User: The target is a CBS-domain-containing membrane protein from Halobacteria.

Target sequence: MTVSDLMRKNVVTATPDTAASELAQQMRDENVGSVVVEADNRPAGIVTDRDLAVGPFAESADPETVTAEDVMTSDLTTVTTDTGVMELCDELCEASVRRMPVVDGDGTLAGIVTLDDLHVLFAREQQNLTDVIEAESPPY

Starting nanobody, numbered sequentially along the chain: QVQLQESGGGLVQAGGSLRLSCAASGSISGVIFWTWYRQAPGKQREWVATMLGLALLYYASSVEGRFTLSRDNAKNTVYLQMNSLKPEDTAVYYCNLETLRGSYWGQGTQVTVSS

Folding the sequences together gives this model.
């Protein structure tokens, strides 16, 4: 099982010059807590609703002129579609993030994966193993 | 729904002070920006000051040191204390509240600074 089997393919994205007020509107309209900033079909950063609400912003805080590039996290950690699920767990832990953009072999944005998706996967697999154990146990 | 009401505008002499209020009615949650803008006749709307969420305060360079944002949490109200007013501060002042649920604007309050 690789990241490609788990990832969400419909990623809400913005350009680096998207205004902070437009990011807030996208988050509302798409019902998401984060937006991936994409340049040249590659992930350049992430902006969360907390990033917009907490800051700090470097200079101006006019929501109509402050851009995604001004507020985003630019040291972005990504994984590839071929990354194994256990390696993904290590990457999330090492980066201390709840979500990570997924890129294909040429670095093009392919999806996004979240800690919650991993939690759901592991809960299902744990239940599957438990069901096998119970079915194989003698009734005695 | 949220509705905003600005108040506190009026006529004041240069060097004087005014305090504007922006009161939000209804339930507010998920506040991102609480922002003051102003617009003088025949000019584009100008950014004045922003409160990010509940904490960080930012000011346009033209008003920094003279204007102060504050909030009364109990009243869901943001204040703009305007000191050392100048004739160029004459404008209609607008309050905008950006949240995870919507973007809301007040009707504006006139500030007039006579020389």
């Amino acid at each position: 099982m690789t990241v490609s089997d788990l990832m969400r393919k419909n990623v809400v994205t913005a350009t680096p010059d998207t205004a902070a007020s437009e990011l807030a509107q996208q988050m509302r309209d798409e019902n998401v807590g984060s937006v991936v900033v994409e340049a040249d079909n590659r992930p350049a950063g992430i902006v969360t609703d907390r990033d917009l609400a907490v800051g700090p912003f470097a200079e101006s805080a006019d929501p109509e002129t402050v851009t995604a590039e001004d507020v985003m996290t630019s040291d972005l950690t990504t994984v590839t579609t071929d990354t194994g699920v256990m390696e993904l767990c290590d990457e999330l832990c090492e980066a201390s993030v709840r979500r990570m953009p997924v890129v294909d072999g040429d670095g093009t944005l392919a999806g996004i994966v979240t800690l919650d998706d991993l939690h759901v996967l592991f809960a299902r697999e744990q239940q599957n193993l438990t069901d096998v154990i119970e079915a194989e146990s003698p009734p005695y | 729904q949220v509705q905003l009401q600005e108040s506190g505008g009026g006529l004041v002499q240069a060097g004087g002070s005014l305090r504007l209020s922006c009161a939000a009615s209804g339930s507010i949650s998920g506040v991102i920006f609480w922002t003051w803008y102003r617009q003088a006749p025949g000019k584009q709307r100008e950014w004045v000051a922003t409160m990010l969420g509940l904490a960080l305060l930012y000011y346009a360079s033209s008003v920094e040191g003279r204007f102060t944002l504050s909030r009364d949490n109990a009243k869901n109200t943001v204040y703009l204390q305007m000191n050392s007013l100048k004739p160029e501060d004459t404008a209609v002042y607008y309050c905008n509240l950006e949240t995870l649920r919507g973007s809301y604007w007040g009707q504006g309050t006139q500030v007039t600074v006579s020389s």

Expert: All structures and effects on binding here come from computed models of the complex, not from measurements.

User: What does G53I in CDR2 do?

Expert: Predicted binding is far weaker. The glycine forms a backbone hydrogen bond with target A53, whereas the variant cannot be placed reliably. A branched side chain may be hard to fit into this loop as it stands. The starting design remains the parent.

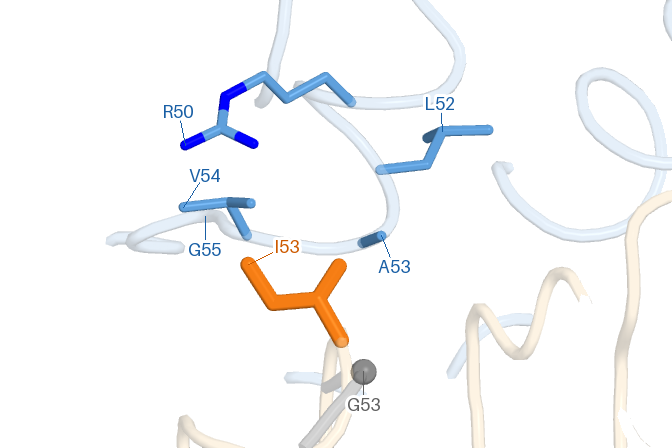
G53I overlaid on the parent's pose near target R50 and L52 to G55, with the old side chain gray, the new one orange and target residues blue. Throughout, dashed lines are the polar contacts of just the one model drawn; the text counts only contacts that most of the models share.

User: And L56R, also in CDR2?

Expert: Predicted affinity rises, and this variant becomes the parent. Leucine rests against target P56. Arginine keeps that contact and adds a hydrogen bond to the backbone of target V54. The gain could come from that bond or from removing the leucine.

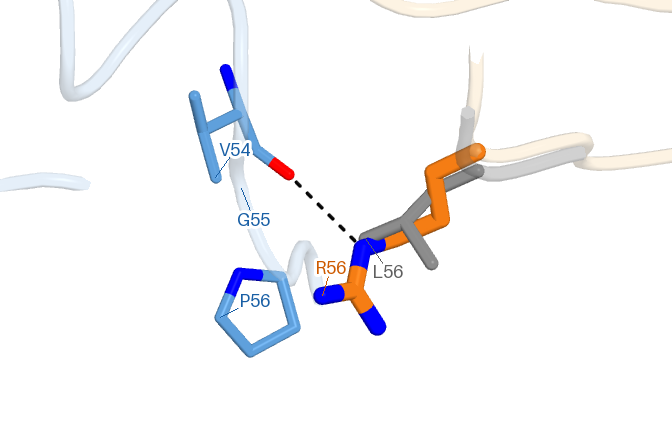
L56R with target V54, G55 and P56.

User: What about I32L+G53L+R56I+E98Q, across all three CDRs?

Expert: By the model, it is far less likely to bind, so the parent stays. In the parent, these positions meet target L52, A53, V54 and P56, and A24 and R28, respectively. The variant has no dependable pose. Glutamine cannot reproduce E98's salt bridge to target R28, but no single mutation can be blamed.

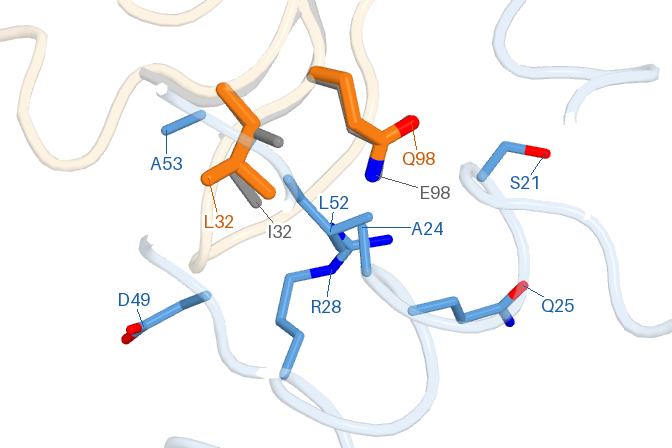
I32L and E98Q overlaid on the parent's pose, with target residues including A24, R28 and L52.

User: How does F33A in CDR1 fare?

Expert: Predicted affinity falls sharply. The phenylalanine sits among target A20, L52, F57 and P63, and with alanine the model finds no convincing complex. A methyl group is probably too small for this hydrophobic patch.

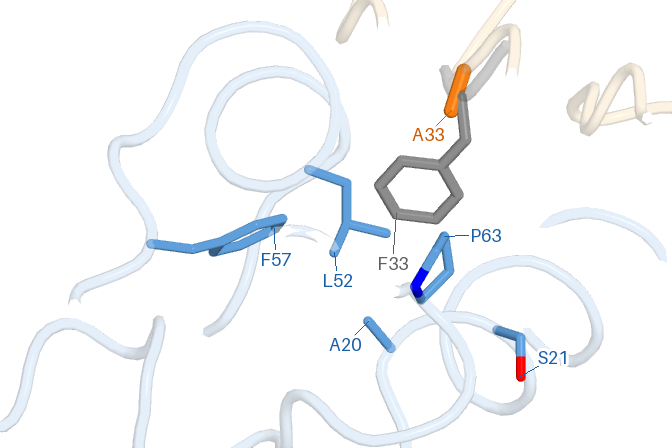
F33A with target A20, S21, L52, F57 and P63.

User: What happens with G102W in CDR3?

Expert: Predicted binding is weaker, so glycine stays. Both residues only graze target R28, and binder E98 loses its contact with target A24. The large ring may disturb the loop while adding nothing itself.

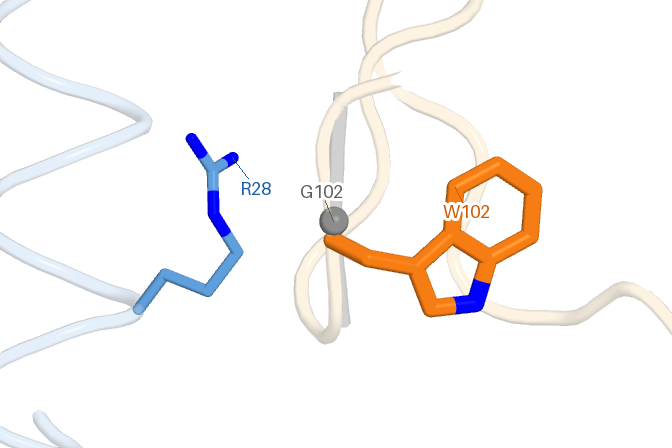
G102W beside target R28.

User: And R56G?

Expert: Predicted affinity is about the same, and the parent keeps arginine. Contacts from this position to target V54 and P56 disappear, but binder L52 gains contacts with target A53 and V54, and the backbone bond to A53 passes from binder G53 to L54. That rearrangement may offset the loss.

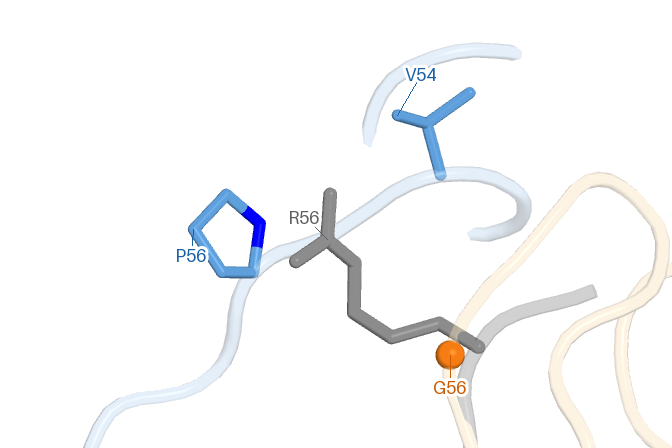
R56G with target V54 and P56.

User: What does I32L in CDR1 do alone?

Expert: Predicted binding is stronger, and the mutation is carried forward. Leucine keeps isoleucine's contact with target L52 and also reaches target A24, while framework Y37 settles against target D62. Moving the branch farther from the backbone seems to suit this nonpolar helical surface.

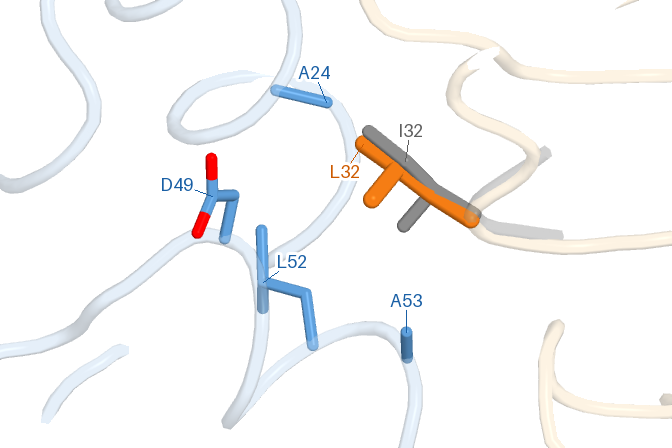
I32L with target A24, D49, L52 and A53.

User: How about L100Y in CDR3?

Expert: Predicted affinity is lower, so leucine stays. In the parent it lies against target M27 and D49, while tyrosine retains only D49. A rigid ring may fit beside the methionine less well than an aliphatic chain.

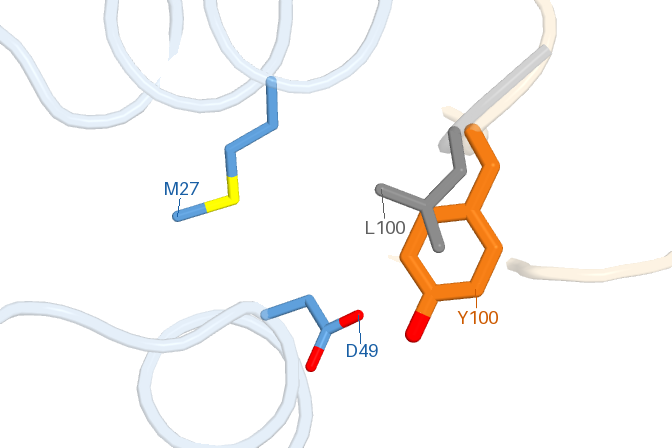
L100Y with target M27 and D49.

User: And F33I?

Expert: This variant is far less likely to bind, by the model. No trustworthy arrangement emerges once the ring facing target L52, F57 and P63 is gone. Together with F33A, this suggests that the patch needs phenylalanine's size or flat shape as well as its hydrophobicity.

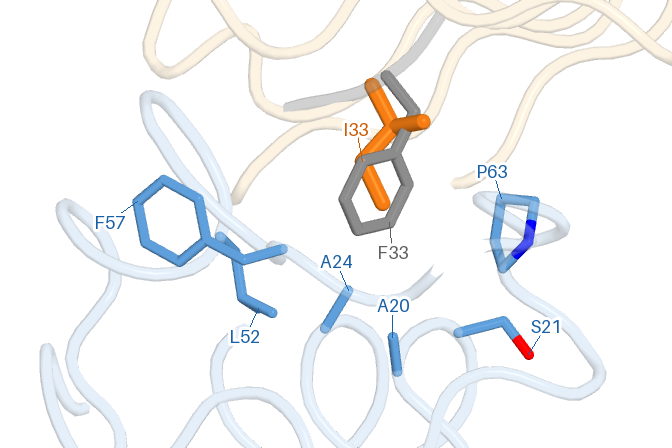
F33I with target residues including L52, F57 and P63.

User: What about L52Y in the binder's CDR2?

Expert: Predicted affinity falls, and the parent is unchanged. Leucine touches target A53, V54 and F57. Tyrosine instead lies along target V54, G55, P56 and A61, hydrogen bonding to the A61 backbone. Its CDR2 neighbours gain contacts, but binder F33 loses target L52 and F57, and binder Y37 no longer nestles against target D62. Those losses plausibly outweigh the gains.

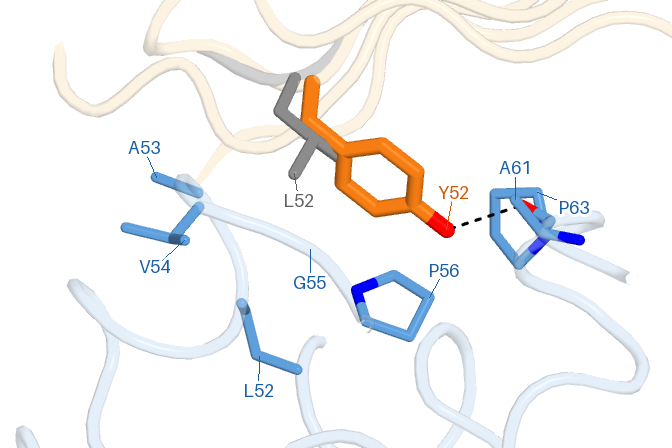
Binder L52Y with target L52 to P56, A61 and P63.

User: What does R56G do now that the parent carries I32L?

Expert: Predicted binding again hardly changes, and arginine is retained. Glycine gives up target V54 and P56, while binder T35 reaches target P63, and binder L54 and A55 engage target A53, the latter through a backbone bond. The arginine's own contacts appear dispensable.

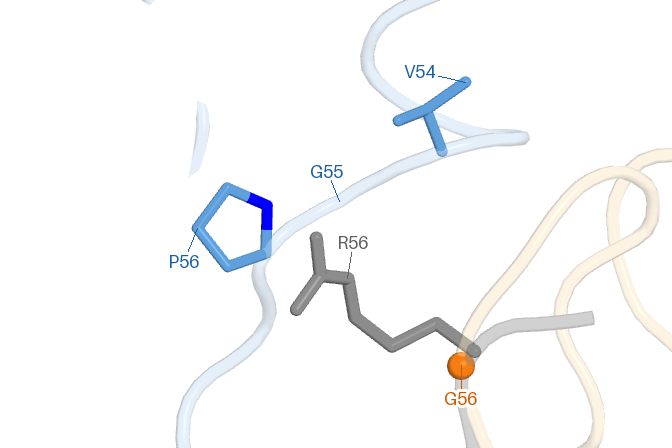
R56G with target V54, G55 and P56.

User: And Y58R in CDR2?

Expert: Predicted binding is weaker, so tyrosine stays. Arginine preserves the hydrogen bond to the backbone of target F57 and the contact with target A61, but loses the ring's packing against F57, the likely cost. Nearby, binder R56 trades its contact with target P56 for a bond to the backbone of target G55.

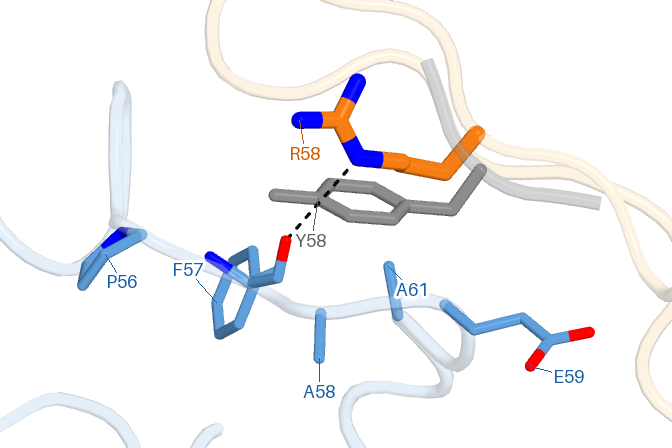
Y58R with target P56, F57, A58, E59 and A61.

User: How does G53I+A55G+L100M+R101I, in CDR2 and CDR3, turn out?

Expert: Predicted affinity is higher, making this the new parent. Binder I53 keeps the backbone bond to target A53 and also leans on that residue, and binder G55 adds a backbone bond to it where alanine had no steady contact. M100 meets target M27 and D49 as leucine did, and position 101 still only brushes target R28.

Elsewhere, binder T35 and L54 gain target P63 and A53. Binder L32 and F33 lose target A24 and A20, and R56 loses its bond to target V54. Since G53I alone is so damaging in the starting design, glycine at 55 may give the loop freedom to accommodate it, though no mutation's share is isolated.

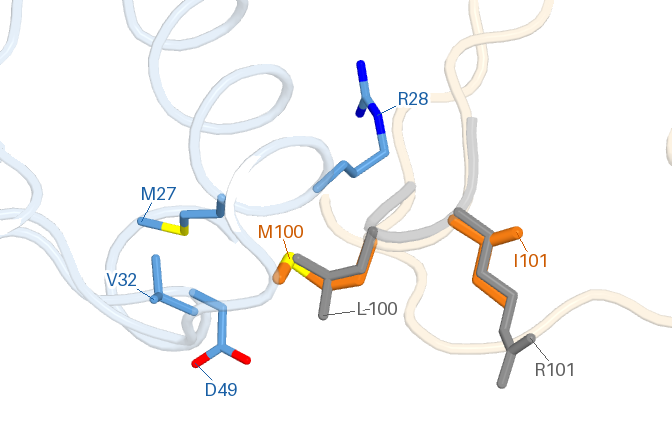
L100M and R101I with target M27, R28, V32 and D49.

User: What about T50R+L52V+L54F+Y58D, all in CDR2?

Expert: Predicted affinity falls steeply, and the parent stands. There, binder T50 and Y58 bond to the target backbone at A61 and F57, binder L52 touches F57, and L54 sits against target A53 and V54. The variant yields no reliable complex. Losing the tyrosine ring and adding charges here may both hurt, but the causes cannot be separated.

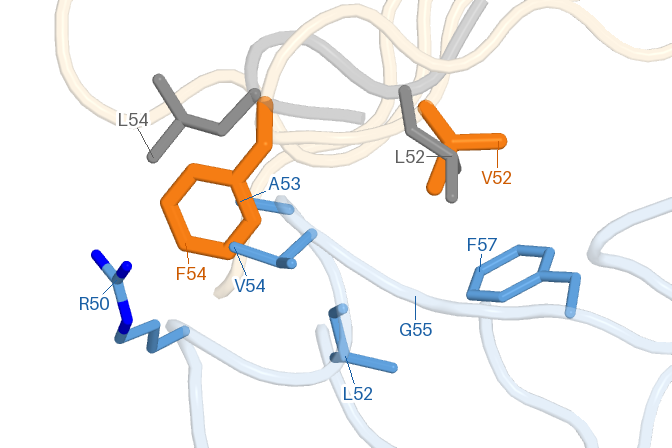
Binder L54F and L52V overlaid on the parent's pose, with target residues including A53, V54 and F57.

User: And L32T+L54F+Y58N+G102S?

Expert: Predicted binding is much weaker, so none of these is kept. In the parent, L32 contacts target D49 and L52, L54 and Y58 cover target A53, V54, F57 and A61, and G102 is peripheral. The variant's placement is too uncertain to read. Polar residues at 32 and 58 may remove useful nonpolar surface, although L54F or G102S could contribute too.

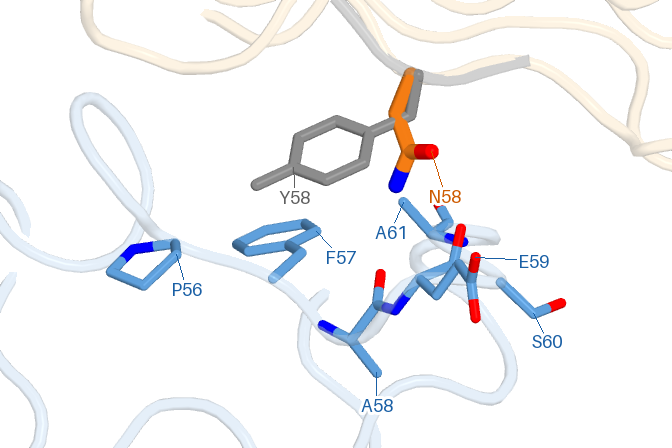
Y58N overlaid on the parent's pose, with target P56 to A61.

User: What does I101Q in CDR3 do?

Expert: Predicted affinity is essentially unchanged, and isoleucine stays. Either side chain makes only glancing contact with target R28, which probably explains the tolerance.

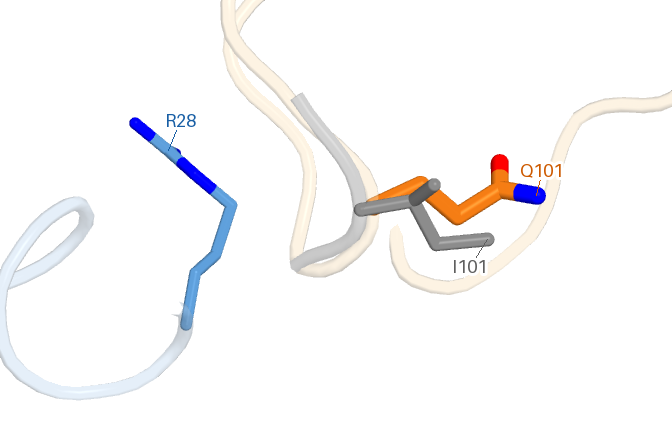
I101Q beside target R28.

User: Which design comes out best overall?

Expert: It is the one carrying I32L+G53I+A55G+L56R+L100M+R101I, with a confidently modelled interface and far stronger predicted binding than the start.

Its sequence: QVQLQESGGGLVQAGGSLRLSCAASGSISGVLFWTWYRQAPGKQREWVATMLILGRLYYASSVEGRFTLSRDNAKNTVYLQMNSLKPEDTAVYYCNLETMIGSYWGQGTQVTVSS

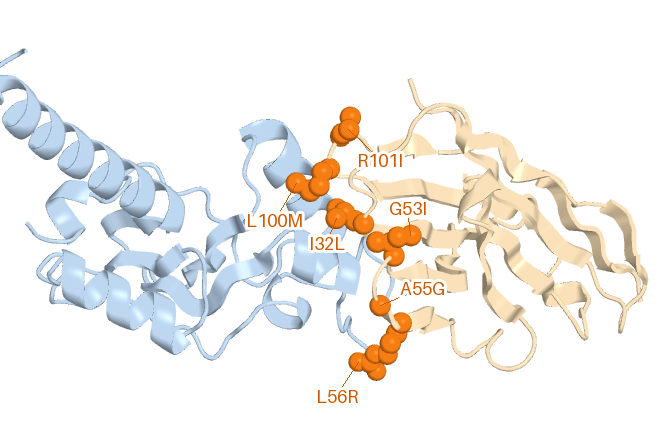
The whole final complex, with the target pale blue, the binder pale orange and side chains that differ from the start as orange spheres.

User: What does this target want from a binder?

Expert: The predictions favor closely fitted nonpolar side chains around target L52, F57 and P63. On the binder, that means phenylalanine at 33, leucine at 32 and 52, and tyrosine at 58, which also bonds to the target backbone. Leucine or methionine at 100 suits target M27 and D49. Binder I53, L54 and G55 hold target A53 through backbone hydrogen bonds, with isoleucine favored only in the combination that includes A55G.

Around this core, the models pair binder E98 and T99 with target R28, T50 with target A61, and framework Y37, R45 and W47 with the target loop from S60 to E64, though none of these is tested alone. Positions 56 and 101 look tolerant.

The predictions argue against shrinking F33, replacing Y58, or placing large aromatic rings at binder positions 52, 100 or 102.